Redesigning a minibinder against ribosomal protein bS6

The target is small ribosomal subunit protein bS6 from Bifidobacterium longum.

Target sequence: MMSAHKYELMFIADPELDERGLKKLTEQYLELVTKEGGSFDEPDYWGRRKLAYEIAGKTEGNYVVVKYTAEPATSDELDRVLNLNESVIRTKILRKG

Starting binder: DEEEVTKKRFDEVLEVINATAAKLEKYAEDKKNGKKSEKVSKKDLEALDEALDSFNFSPVPREMLADMIRTIKKMFRILFGQ

Predicted starting complex, target first:
Amino acid sequence: MMSAHKYELMFIADPELDERGLKKLTEQYLELVTKEGGSFDEPDYWGRRKLAYEIAGKTEGNYVVVKYTAEPATSDELDRVLNLNESVIRTKILRKG
Amino acid sequence: DEEEVTKKRFDEVLEVINATAAKLEKYAEDKKNGKKSEKVSKKDLEALDEALDSFNFSPVPREMLADMIRTIKKMFRILFGQ
């Protein structure tokens, strides 16, 4: 049985997602964490900001930060599925402990 | 609180990054249209590194900024030689 660790996720989402769509997307991905027995802090929606450069025709993105606790395998799966989603422009996950 | 300080500092660094990106975009567009334009300098790139060095808060937002800076430096290399 693997131990849970603390992680921090930051991702930038498609600006065409409205507030409801962004929250739905975020919550759907965080179900991966809770499904496997992990937990997450309330997502911190930083809001819309410019991208440093145009990506896939986008000049802005919606920035979200989430702190969560999960087993490494769950965190790896979250990273994998976020990187595959066309509505997610960039993703960074780092383990904090 | 500490989270609001982190967001403020993130936005300050992002502003420096965006200013440099805007200069690169303008240079590339002006060159494409045959117009004279101000070049982006190595001083501009040094300002990016200095701005990132001032951000010593949460590791994930810092790494996001670092990625953006690496991409800007790549764009600079493509436009200015090399």

All structures and changes in binding described here are computed predictions, not measurements.

1. What happens when K7W, V60K and D67Q come together? Binder Lys7 pairs with target Asp44 and rests on Trp46, binder Val60 touches target Glu8, Met10, Lys92 and Leu94, and binder Asp67 pairs with target Lys92. The design ranks far worse than the start, which remains the parent. No reliable bound arrangement emerges. Losing salt bridges and crowding a charge into valine's place could both contribute.

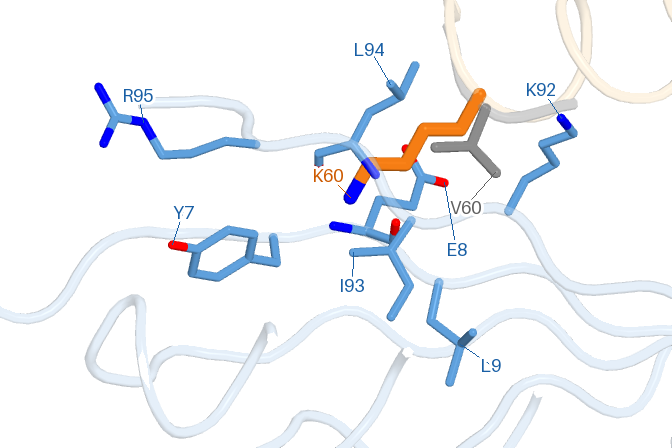
V60K, overlaid on the parent's pose, near target Glu8, Lys92 and Leu94, with the old side chain gray, the new one orange and target residues blue. These views use one predicted model apiece and draw its polar contacts as dashes; the description keeps to bonds found in a majority of the models.

2. What does L14F do, given that Leu14 on the binder's first helix leans against target Arg49? Predicted affinity is essentially unchanged, and the parent stays. The ring also reaches target Lys50 and Leu51, and binder Asn18 gains a hydrogen bond to the backbone of target Ala52, while binder Met68 leaves that alanine. These changes may simply offset each other.

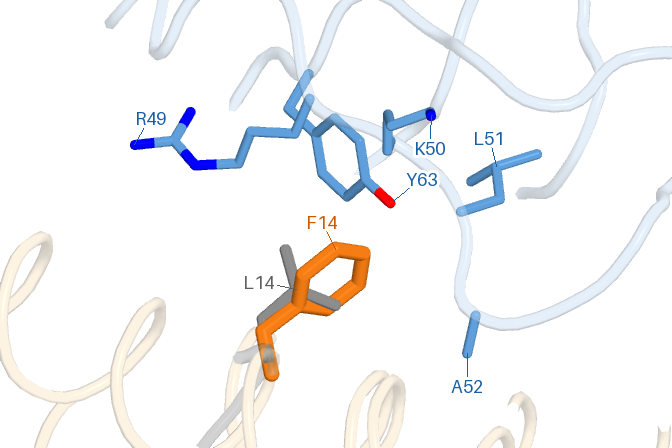
L14F beside target Arg49, Lys50 and Leu51.

3. Binder Ser58, in a loop, hydrogen-bonds to target Glu8, and Val60 lies against the target's strands close by. How do S58A and V60Y fare? The pair underperforms in silico and is dropped. Ala58 has no hydroxyl to offer, and Tyr60 lies against target Glu8 and Lys67, away from Met10, Lys92 and Leu94. Either the missing bond or a ring too large for the site could be responsible.

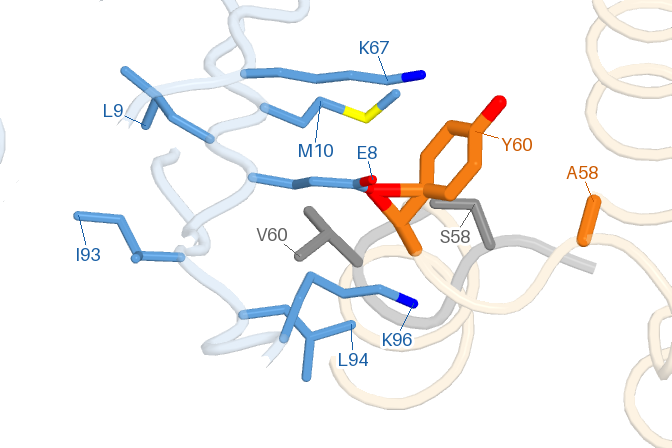
V60Y and S58A near target Glu8, Met10 and Lys67.

4. Pro61, early in the binder's third helix, touches target Met10 and Trp46. What comes of P61L? Predicted affinity increases, and this design becomes the parent. Leu61 keeps the same partners, while binder Pro59 takes over from Val60 against target Leu94. A longer hydrophobic side chain probably fills the space beside the methionine and tryptophan more fully.

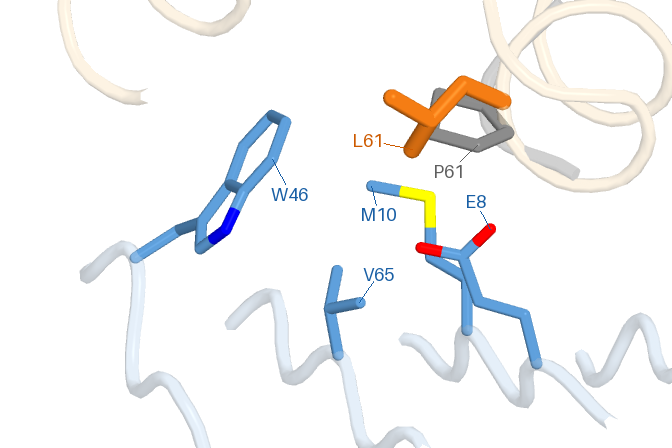
P61L beside target Met10, Trp46 and Val65.

5. Does K7R matter, where binder Lys7 forms a salt bridge with target Asp44 and lies along Trp46? The calculation shows no real preference, so the parent is retained. Arginine makes the same contacts. Both residues offer a positive tip on a long aliphatic stem, which likely makes them interchangeable here.

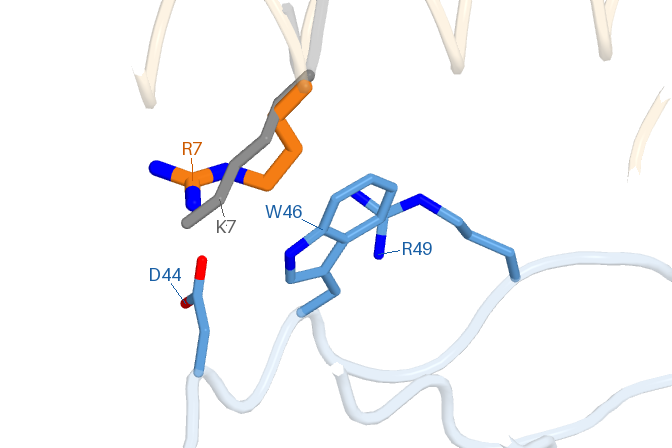
K7R with target Asp44, Trp46 and Arg49.

6. Binder Val60 now touches target Glu8, Met10 and Lys92. How does the site respond to V60R alone? The swap is strongly disfavored by the calculation and is discarded. The binder no longer settles into a credible position on the target. Although Glu8 could in principle pair with arginine, the likelier reading is that a long, charged side chain cannot fit this close to the strands.

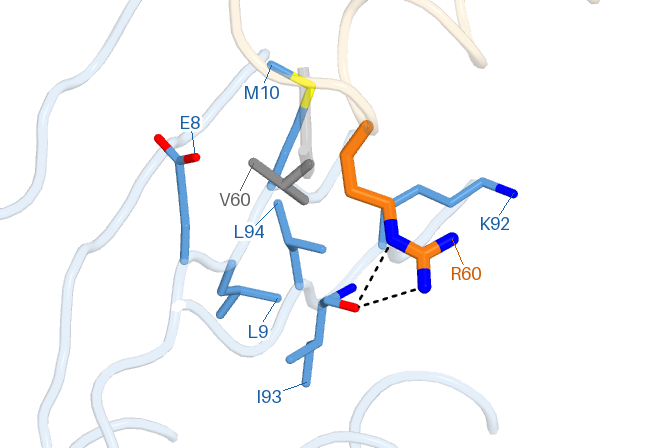
V60R near target Glu8, Met10 and Lys92.

7. What about D11N with S58W? Binder Asp11 forms a salt bridge with target Arg49, and binder Ser58 hydrogen-bonds to target Glu8. The design ranks far worse, leaving the parent in place. Asn11 still hydrogen-bonds to Arg49 but lacks the charge. Trp58 spreads over target Glu8, Val65 and Lys67 without serine's bond, and binder Pro59 loses target Leu94. The added bulk apparently cannot replace the polar pairings, though the swaps cannot be judged separately.

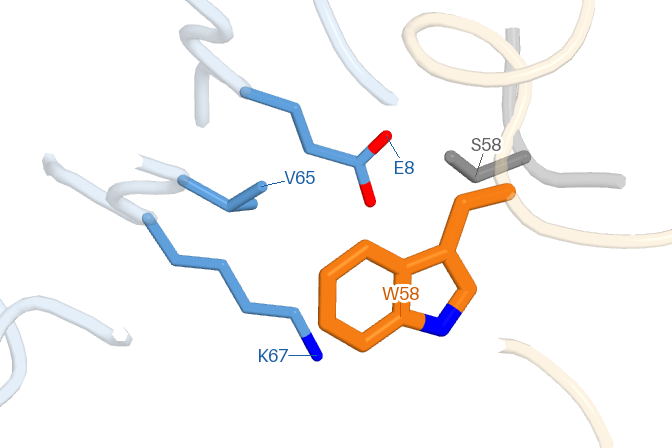
S58W beside target Glu8, Val65 and Lys67.

8. Binder Leu14 rests on target Arg49, and binder Val60 on target Glu8, Met10 and Lys92. Where do L14Q and V60A lead? Together they outperform the parent in silico and are carried forward. Gln14 hydrogen-bonds to target Tyr63 and the backbone of Lys50, and touches Ala52. The backbone of binder Ala60 hydrogen-bonds to target Glu8, and binder Leu61 reaches target Val65. Alanine may let the helix sit closer, but glutamine's bonds could equally explain the gain.

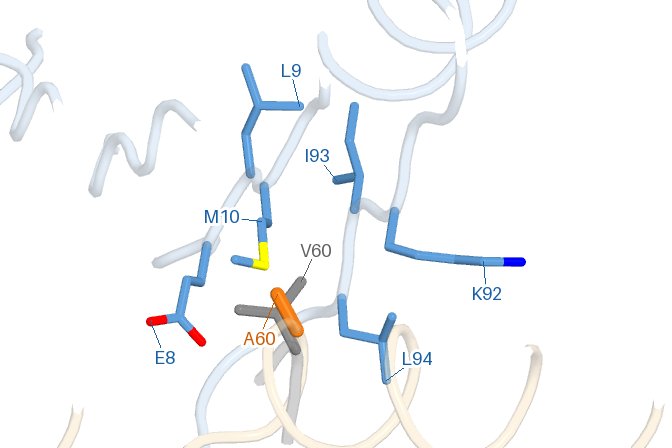
V60A near target Glu8, Met10 and Lys92.

9. How do K7R, E29K and L61I combine? Binder Lys7 meets target Asp44 and Trp46, binder Glu29 has no lasting partner on the target, and binder Leu61 touches target Met10, Trp46 and Val65. The design ranks better and is the new parent. Arg7 and Ile61 keep their predecessors' partners, and Lys29 stays clear of the target. Binder Met68 and Met75 pick up target Tyr63 and Tyr53, respectively, while binder Gln14 and Ile17 lose some contact with the target's loop. K7R was neutral earlier, so isoleucine's shape or the charge reversal may matter, but the contacts do not settle it.

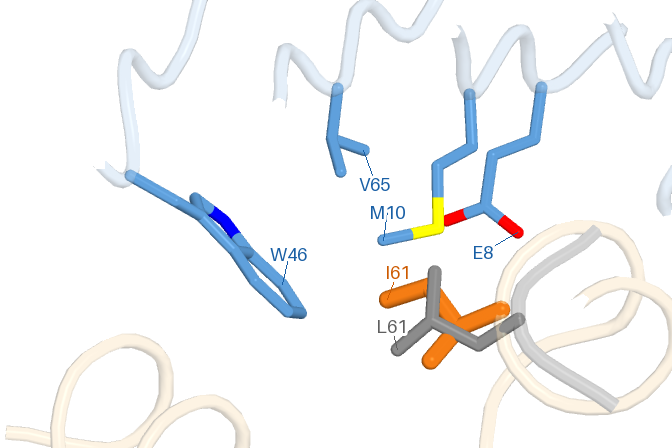
L61I beside target Met10, Trp46 and Val65.

10. Binder Ala60 touches target Glu8 and Lys92, and its backbone hydrogen-bonds to Glu8. What is the effect of A60I? Predicted affinity decreases sharply, and alanine stays. Ile60 extends to target Met10, Ile93 and Leu94, but the hydrogen bonds from binder positions 58 and 60 to Glu8 vanish, and binder Pro59 leaves target Leu94 and Lys96. A larger side chain seems to prop this corner open, consistent with the results for lysine, tyrosine and arginine. Touching more of the target need not mean fitting it better.

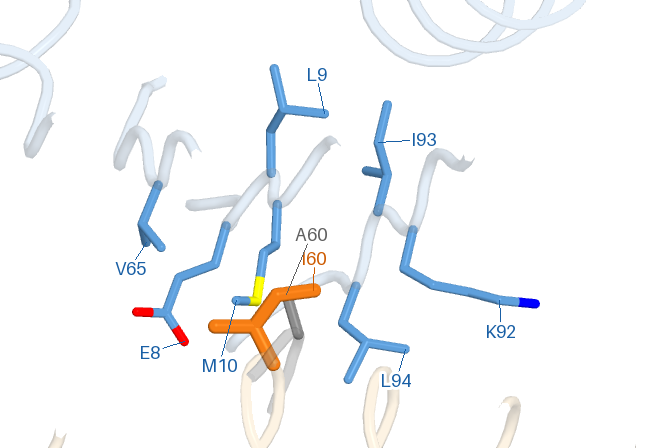
A60I among target Glu8, Met10, Ile93 and Leu94.

11. On the binder's third helix, Met64 lies among target Met10, Ile12, Arg90 and Lys92, and Met75 touches target Tyr53. What follows from M64A and M75V? The design underperforms badly in silico and is set aside. Val75 still reaches Tyr53, but Ala64 only grazes Met10. Binder Ile61 also loses Met10, and binder Thr71 loses its hydrogen bond to Tyr53. A hollow left at position 64 is the likeliest cause, although M75V may share in it.

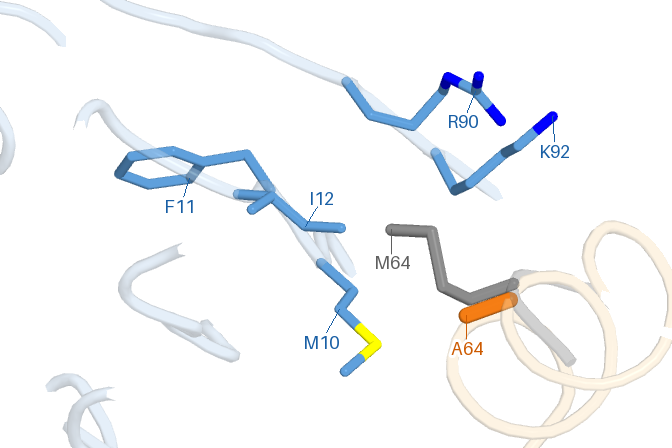
M64A near target Met10, Ile12, Arg90 and Lys92.

12. How does the calculation treat R7M, M64V and M68W? Binder Arg7 meets target Asp44 and Trp46, binder Met64 spans target Met10, Ile12, Arg90 and Lys92, and binder Met68 touches target Tyr63. The combination is disfavored, and the parent stands. Met7 keeps Trp46 without the salt bridge, and Val64 falls short of Ile12 and Arg90. Trp68 covers target Ile12, Leu51, Ala52, Tyr53 and Tyr63, which may partly compensate, but its own effect is unknown.

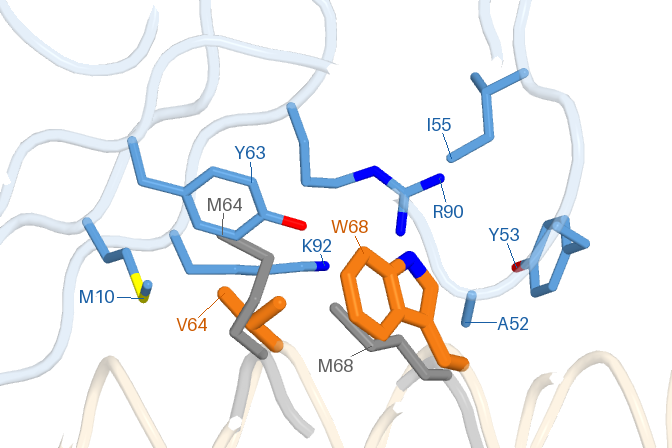
M68W and M64V near target Met10, Ala52, Tyr53 and Tyr63.

13. Asp49, on the binder's second helix, makes no persistent contact with the target. Does D49P register? The design ranks level with the parent, which is kept. Pro49 is likewise away from the interface. Proline often disturbs helices, so this result is no assurance that the binder's own stability is unaffected.

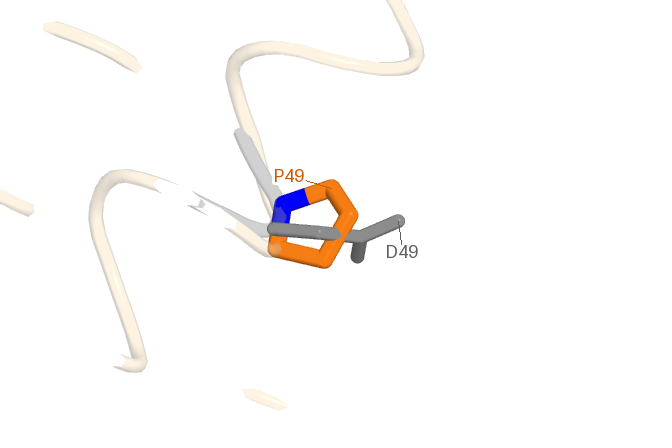
D49P, with no target residue near enough to draw.

14. What do T6V, S58Q and D67M bring? Binder Thr6 touches target Trp46, binder Ser58 hydrogen-bonds to target Glu8, and binder Asp67 forms a salt bridge with target Lys92. Predicted affinity falls steeply, and none is kept. Val6 still meets Trp46, but Gln58 touches Glu8 without bonding, and Met67 turns to target Arg90. Binder Ala60 loses its bond to Glu8, and binder Pro59 loses target Leu94 and Lys96. The missing polar anchors probably matter most, though no swap is isolated.

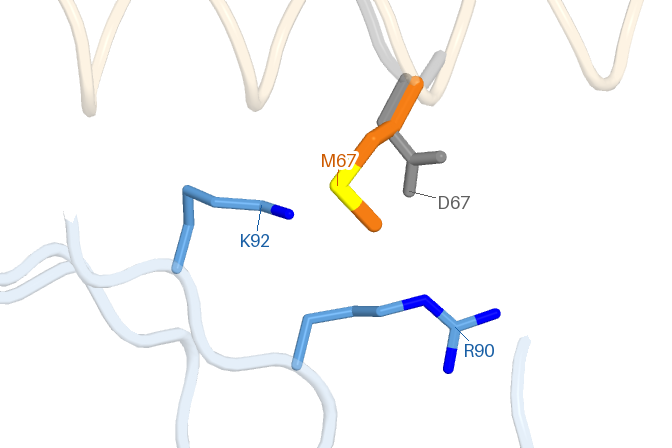
D67M near target Arg90 and Lys92.

15. Binder Phe76, late in the third helix, does not regularly touch the target. What does F76H change? Predicted binding holds steady, and the parent continues. His76 finds no partner on the target either, which probably explains why a more polar ring makes so little difference.

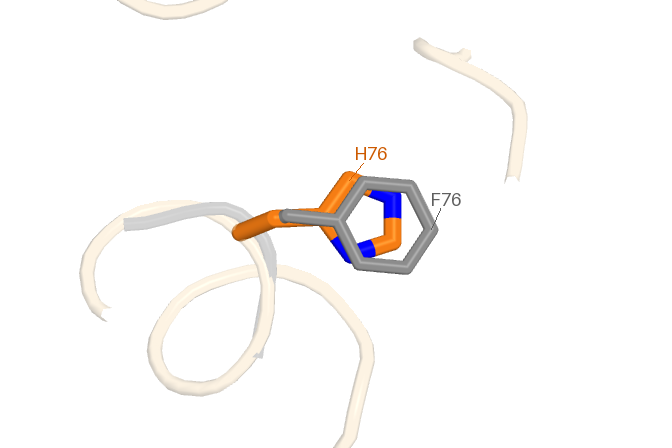
F76H, with no target residue within drawing range.

16. Binder Met64 contacts target Met10, Ile12, Arg90 and Lys92, while binder Thr71 both touches and hydrogen-bonds to target Tyr53. How do M64I and T71Y compare with the parent? They rank far worse and are not adopted. Like valine, Ile64 misses Ile12 and Arg90. Tyr71 lies against Tyr53 without the hydrogen bond, and binder Ile72 loses that ring. Methionine's reach appears hard to replace, although each replacement has come with other swaps.

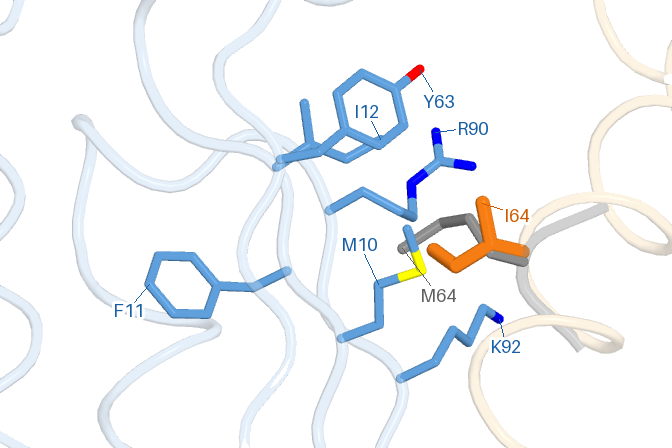
M64I near target Met10, Ile12, Arg90 and Lys92.

The best overall is design 9, which ranks far better than the start and has a confidently predicted interface. It carries K7R, L14Q, E29K, V60A and P61I, the last by way of leucine.

Final binder: DEEEVTRKRFDEVQEVINATAAKLEKYAKDKKNGKKSEKVSKKDLEALDEALDSFNFSPAIREMLADMIRTIKKMFRILFGQ

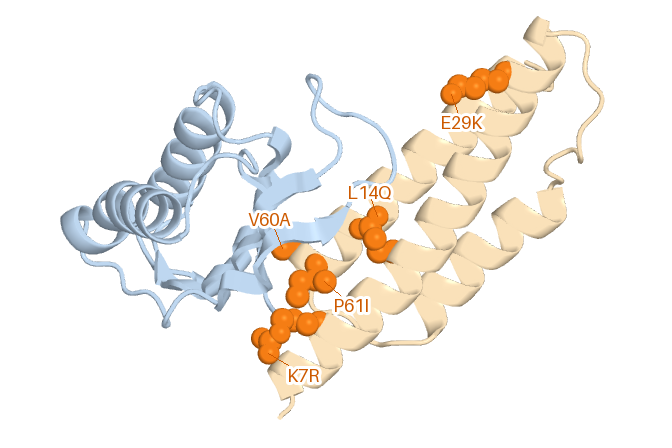
The final complex, with the target pale blue, the binder pale orange and side chains that differ from the start as orange spheres.

The predictions favor a binder that covers the target's strands with hydrophobic side chains of the right size. Position 60 should be small, with alanine able to bring its backbone up to target Glu8. Position 61 suits leucine or isoleucine against target Met10, Trp46 and Val65, and position 64 appears to need methionine's reach toward target Ile12 and Arg90. Binder Phe10, never varied, also covers target Met10, Trp46 and Tyr63.

Around this core, the favored designs keep polar partners: lysine or arginine at binder position 7 for target Asp44, Asp11 for target Arg49, Ser58 for target Glu8, Asp67 for target Lys92 and Thr71 for target Tyr53. Their removal was tested only alongside other swaps, so their individual worth is uncertain. Binder position 14 is more permissive, and the bonds first modelled for Gln14 are not evident in the final complex. Above all, the predictions advise against large or charged side chains at 60, shorter or branched ones at 64, and giving up salt bridges or hydrogen bonds for extra bulk.